# Design review: a minibinder for a helix-turn-helix domain protein

Target sequence: MNLKYETIENALLGDENAIHEVLNEYEPFMLFLSIIVRREANGKEEKVFSEDVFQMLRQKLIEELPKWKEQCK

Starting binder sequence: QEEEEEREPEIEIALQIILILVDGKLEVLESEEEPDDETAELVLDQIYVPAAFFIRRANRLLGGDEEAEEEEEEIIDEILRRLRRFRRRRRRRQ

Predicted starting complex, target first:
């Protein structure tokens, strides 16, 4: 799904379908950010996906989009 | 400064979403028990590299003109400032 001007405009106006389209477009980025780096006892680093971090990022985006519209005006 | 900027905000907001998500990741890192310095730097690079990629991608999807390139640079600079601030706060805790 490709991001478009109309989708962003509608998401700023609170259209739930447009908000979901924005979330879907940025999902790969949120997945990248949800990877946690942990060090094991042997000193090796391990990358682990955290569903909790992913949901926190997703929620932050949902909450911040309406605030952004207020800031622009 | 003009009404045309309401249409330009689509590009700006697409880039700002990346900054929102970077900021969210940094908040998570601040709430966790801190890793050592080498691991912390690896994590910050894992924020910056994909952020730069998605900034360029958003610019390309939304038209990619000269104005978008300037906004791209501003967002990258803001990301770098936030990463530098995070490093500074981390050092003070040690």

The target was a helix-turn-helix conjugative transposon-like domain-containing protein from a bioreactor metagenome, possibly a single domain of it. The site combined a hydrophobic helical surface (target Y26, F29, M30, L33, L57, L61, L65 and W68), a charged rim (target E25, K60 and E64) and strands carrying target I35, V37, R39, E45 and K47. The 94-residue binder met it with two helices and their connecting loop.

Structures and outcomes alike were computed, with each comparison decided by a model's rating of the interface and never by an assay. Every step made replacements in the working design, meaning the best binder so far.

## The hydrophobic core and its rim

Step 1 applied R7P+I17K+V28I to the starting binder. R7 had no stable partner, I17 lay against target Y26, L61 and L65, and V28 touched target M56. The variant ranked far lower and was dropped. K17 kept target Y26 and L61 but lost L65, I28 spread across target V53, M56 and L57, and P7 grazed target Y5. Burying a charge among hydrophobic side chains was a likely cost, though proline could also have disturbed helix 1.

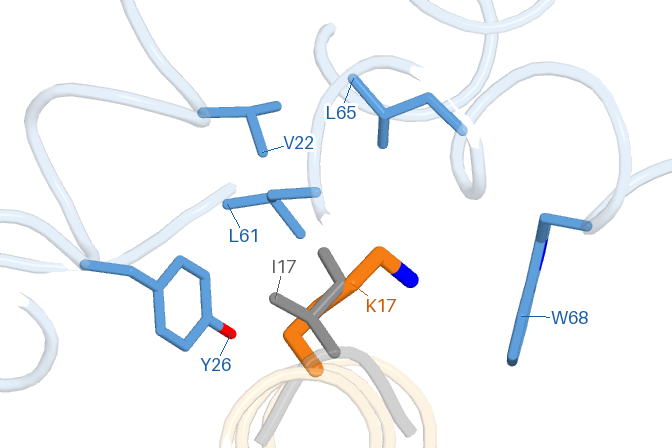
I17K is shown among target V22, Y26, L61, L65 and W68, with the old side chain gray, the new one orange and target residues blue. Throughout, dashed lines are the polar contacts of just the one model drawn; the discussion ignores those that don't recur across predictions.

Step 2, I17F+E27L+R57H, changed the same isoleucine and two residues that formed salt bridges, E27 with target K60 and R57 with target E25. It underperformed in silico. F17 retained the isoleucine's partners and added target V22, but both salt bridges disappeared. Either the lost charge pairs or the ring's bulk could have outweighed the added contact.

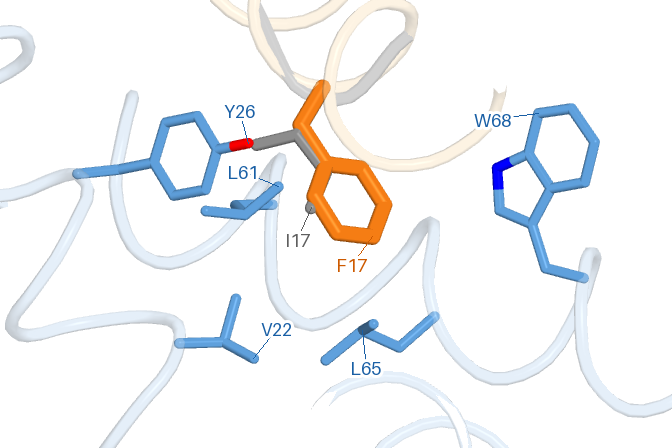
I17F is shown with target V22, Y26, L61, L65 and W68.

Step 3 was L21Q+E32R+F54Y. L21 had nestled among target Y26, F29, M30, L57 and L61, loop residue E32 had no lasting contact, and F54 covered target P28, F29 and F32. The calculation strongly disfavored the set. The binder shifted, leaving Q21 with only target F29 and M30. Y54 leaned on target F29 and hydrogen-bonded to its backbone, while R32 brushed target I36 and V53. A polar amide in leucine's hydrophobic pocket was a plausible cause, although it was not tested alone.

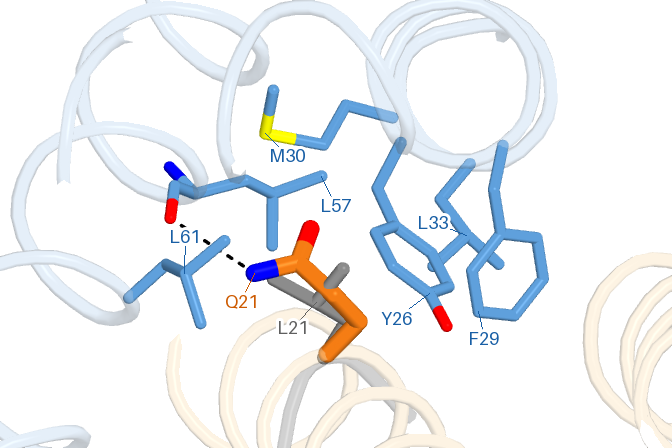
L21Q is shown with target Y26, F29, M30, L33, L57 and L61.

In step 4, E27D+V28A shortened the side chains facing target K60 and M56, respectively. The ranking was essentially unchanged, and the starting binder remained the working design. D27 preserved the salt bridge and A28 touched target V53 and M56, suggesting that this end of helix 1 did not need the longer side chains.

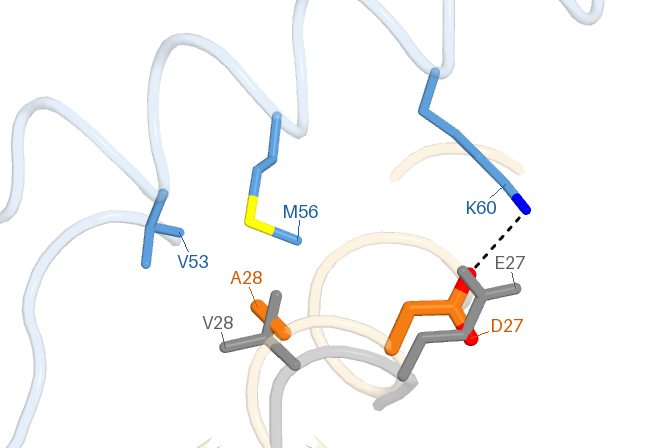
V28A and E27D are shown beside target V53, M56 and K60.

Step 5, E10Y+F54I, replaced a glutamate resting on target Y5 and the ring over target P28, F29 and F32. This pair ranked far lower. Y10 still met target Y5, whereas I54 touched target Y26 and F29, and the backbone hydrogen bond between binder A14 and target Y26 was lost. Altered packing around that tyrosine may have mattered, but neither replacement could be singled out.

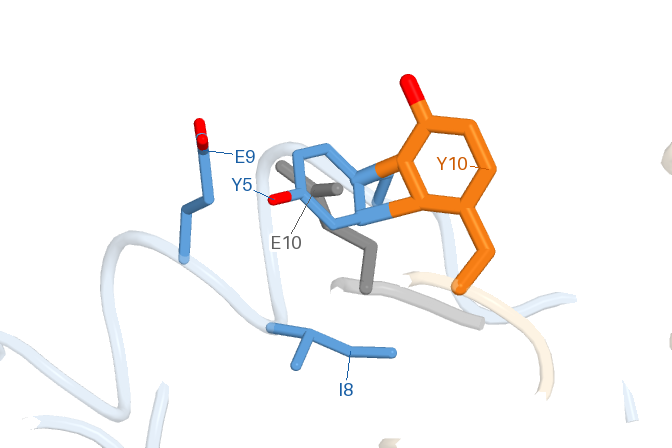
E10Y is shown near target Y5, I8 and E9.

## Helix 1 beside target Y26

Step 6 combined A14D+E27R, at the alanine with the backbone hydrogen bond to target Y26 and the glutamate paired with target K60. It underperformed by a wide margin in silico. The binder could not be placed reliably, so no new contacts could be read. On chemical grounds, aspartate may have been poorly accommodated near target I8 and Y26, and arginine may have repelled target K60.

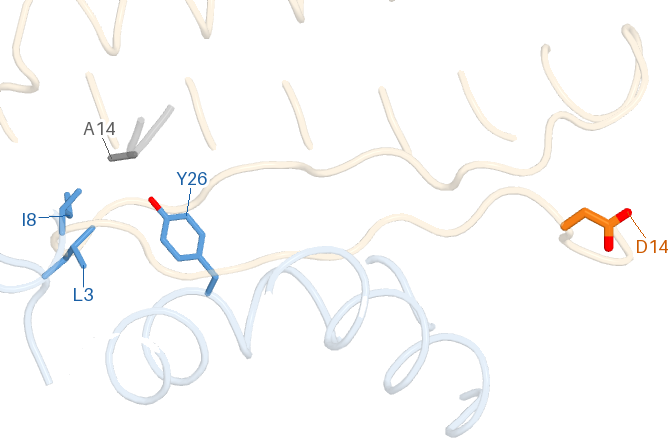
A14D is laid onto the earlier design's pose beside target L3, I8 and Y26.

Step 7 combined A14R+G24Q+V43E. Besides the same alanine, it changed a glycine that only skimmed target L57 and K60 and a valine lying on target V37. The calculation favored it, and it became the working design. R14 kept the backbone hydrogen bond and reached target I8, Q24 settled against target L57 and K60, and E43 contacted target I36 and V37, hydrogen-bonding to the latter's backbone. Binder E27 lost its salt bridge. Longer side chains probably filled unused space, though their separate contributions were unknown.

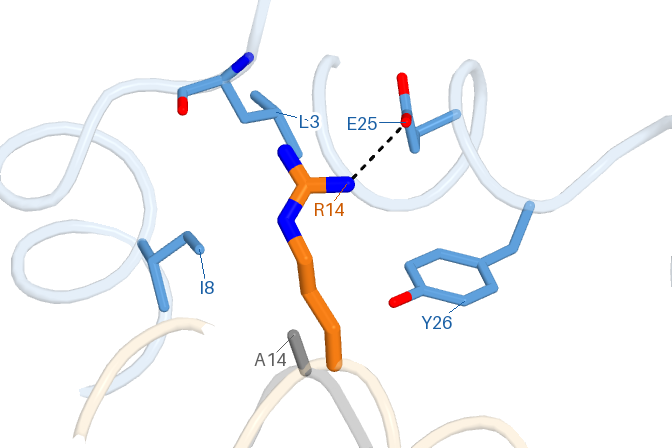
A14R is shown with target L3, I8, E25 and Y26.

Step 8 was R14K+K25N+R57E. R14 had engaged target I8 and Y26, K25 had hydrogen-bonded to the backbone of target L33 and I35, and R57 had paired with target E25. The result ranked far below the working design, with no dependable binding arrangement. Asparagine may have been too short to replace lysine's bonds, and E57 would have put a negative charge near target E25.

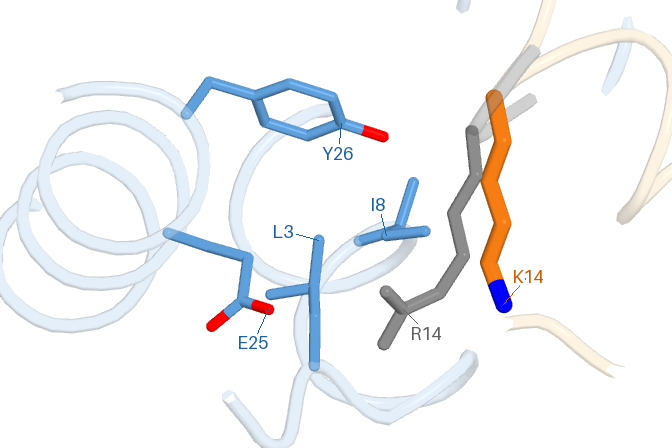
R14K is shown with target L3, I8, E25 and Y26.

## The target's strands and the adjoining core

Step 9 introduced P9D+L42I+A58I. P9 had only grazed target Y5, L42 lay on target V37 and E45, and A58 had no persistent partner. The variant outperformed the working design in silico, and all three replacements were carried forward. D9 rested against target Y5, I42 kept the leucine's partners, and I58 lightly touched target Y26, while binder E43 lost its hydrogen bond and close packing on the strand. The contacts did not clearly explain the gain; removing proline may have steadied helix 1.

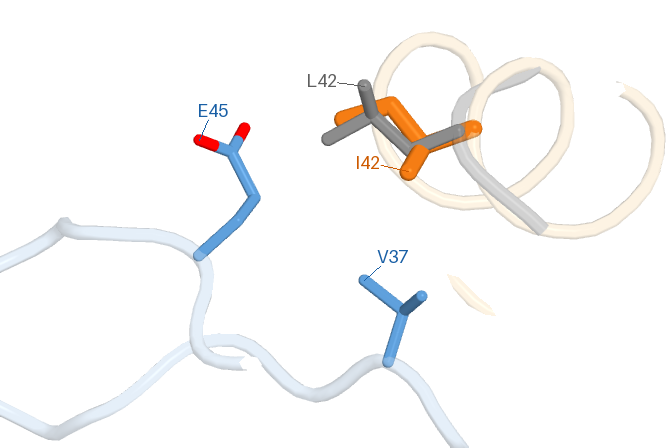
L42I is shown against target V37 and E45.

Step 10 tried L21Y+E38P+E43M. L21 occupied the pocket around target F29, M30 and L57, E38 formed a salt bridge with target R39 while close to the like-charged target E45, and E43 scarcely reached target V37. The set was heavily disfavored by the calculation, and its placement was uncertain. Tyrosine may have overfilled the pocket, while proline removed a charge partner for target R39.

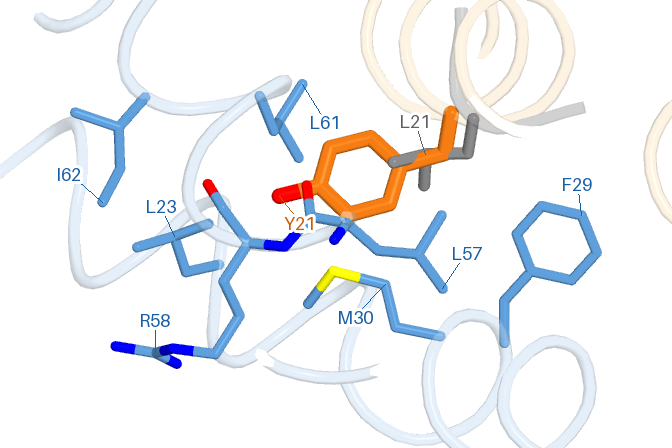
L21Y is laid onto the earlier design's pose among target residues including F29, M30, L57 and L61.

Step 11, D9E+I18V+D36E, altered the residues touching target Y5, touching target F29 and salt-bridging to target R39, respectively. It ranked far lower and gave no trustworthy pose, leaving no contacts to explain the drop. Each replacement preserved chemical character, which suggested sensitivity to side-chain length at one or more of these positions.

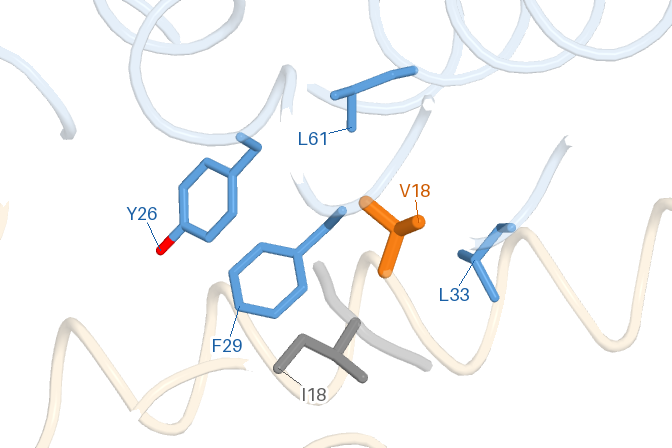
I18V is shown with target Y26, F29, L33 and L61.

Step 12 made Q46R+L61E in helix 2. Q46 had hydrogen-bonded to target K47, and binder L61 had no regular contact. The two designs ranked about level, so neither replacement was kept. R46 lay on target I35 and V37 but brought its positive charge near target K47, and E61 hydrogen-bonded to the backbone of target M1. Binder K25 lost its bond to target I35. Gains and losses may have cancelled.

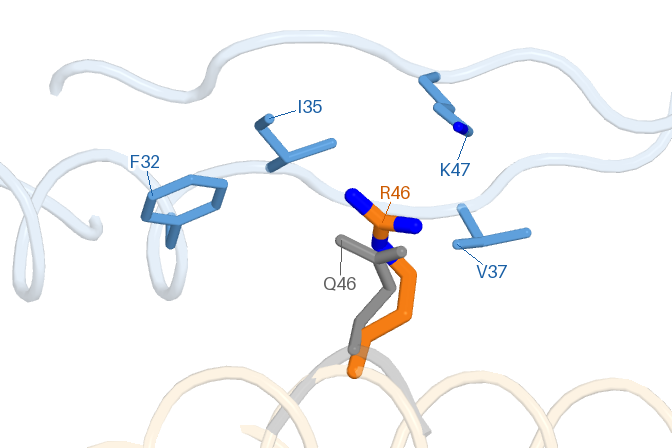
Q46R is shown with target F32, I35, V37 and K47.

Step 13 was I13L+I42L+I47R. I13 had contacted target I8 and W68, I42 target V37 and E45, and I47 target L33. The variant underperformed severely in silico, and no reliable complex emerged. Leucine had been compatible with position 42 earlier, so suspicion fell more on the charge introduced beside target L33 or the altered branching at position 13.

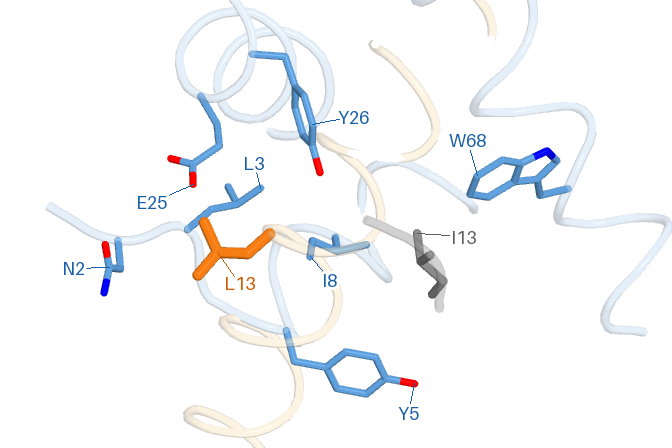
I13L is laid onto the earlier design's pose near target residues including Y5, I8, Y26 and W68.

Step 14 applied E43Q+I47L+F54V, where the old residues had brushed target V37, rested on target L33, and covered target P28, F29 and F32, respectively. The calculation showed no clear preference, and the working design stood. Q43 hydrogen-bonded to the backbone of target V37, L47 retained target L33, and V54 kept only target F29. The ring at position 54 thus appeared dispensable in this combination, perhaps because the strand bond compensated.

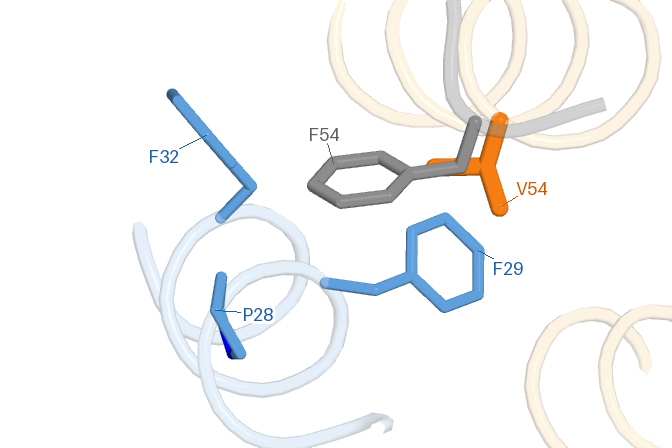
F54V is shown over target P28, F29 and F32.

## Helix 1 beside target W68

Step 15, I17P+I18V, changed neighboring isoleucines, the first lying against target Y26, L61, L65 and W68 and the second against target F29. It ranked lower. P17 reached only target Y26, while V18 still met target F29. Lost hydrophobic contact and proline's disruption of helical hydrogen bonding were the likely costs. The retained pose also suggested that I18V alone did not account for step 11.

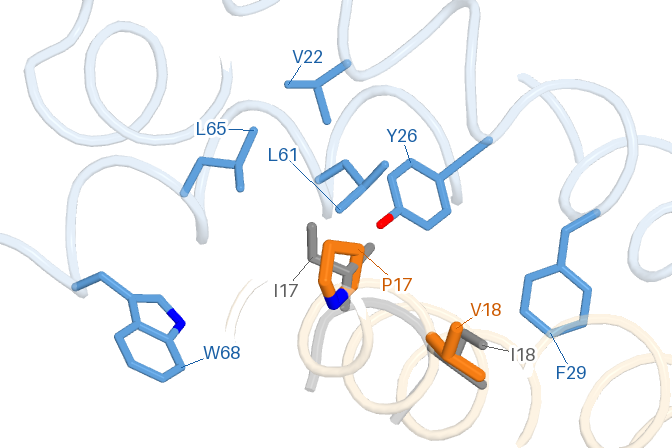
I17P and I18V are shown with target V22, Y26, F29, L61, L65 and W68.

Step 16, I20V+E34D, changed an isoleucine lying against target E64 and W68 and a loop glutamate with no consistent partner. It ranked higher and became the working design. V20 touched target K60 as well as E64 and W68, D34 remained without a partner, and binder E43 regained its packing on target I36 and V37 and its hydrogen bond to the strand. The smaller valine may have let the binder seat differently, although an effect of the loop could not be excluded.

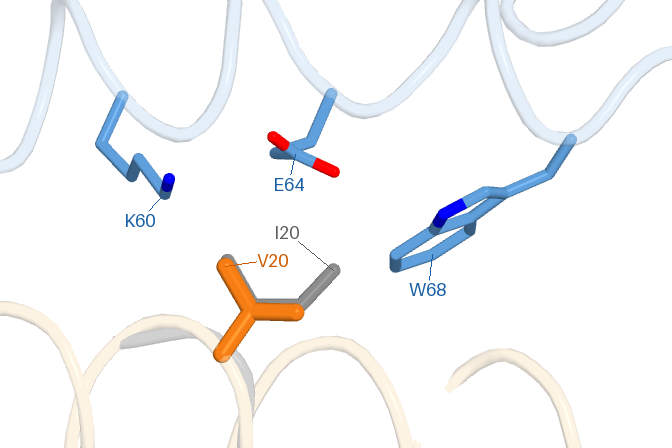
I20V is shown beside target K60, E64 and W68.

## The interface as a whole

The best design came from step 16 and carried P9D+A14R+I20V+G24Q+E34D+L42I+V43E+A58I. It ranked far higher than the starting binder, and its interface was predicted with confidence.

Final binder sequence: QEEEEEREDEIEIRLQIILVLVDQKLEVLESEEDPDDETAEIELDQIYVPAAFFIRRINRLLGGDEEAEEEEEEIIDEILRRLRRFRRRRRRRQ

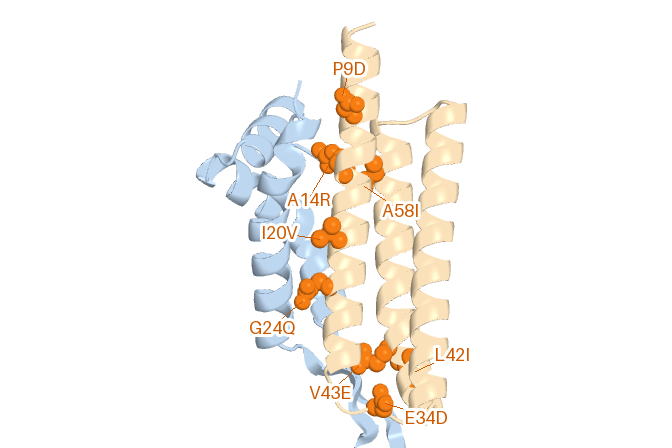
The final complex is shown with the target pale blue, the binder pale orange and side chains that differ from the start as orange spheres.

The predictions favored an aliphatic core on helix 1, with binder I13, I17, I18 and L21 covering the target's hydrophobic surface. On helix 2, binder I47, P50, A51 and F54 covered the patch around target F29, F32 and L33, and leucine at 47 with valine at 54 was tolerated in one combination.

Around that core, the favored design had a compact V20 and long polar side chains. Binder R14 ultimately reached target M1, L3, I8 and Y26 and formed a salt bridge with target E25, while Q24 lay across target L57 and K60. At the strands, binder K25 and E43 hydrogen-bonded to the target backbone, I42 covered target V37, and the acidic D36 and E38 paired with target R39.

Because replacements always came in groups, what to avoid remained an inference. The predictions disfavored sets that put charge at binder positions 17 or 47, proline or an aromatic ring at 17, a polar or larger residue at 21, or aspartate at 14, as well as sets that reversed the charges facing target K60 or E25. They favored keeping the aliphatic core intact and extending contacts around its edges.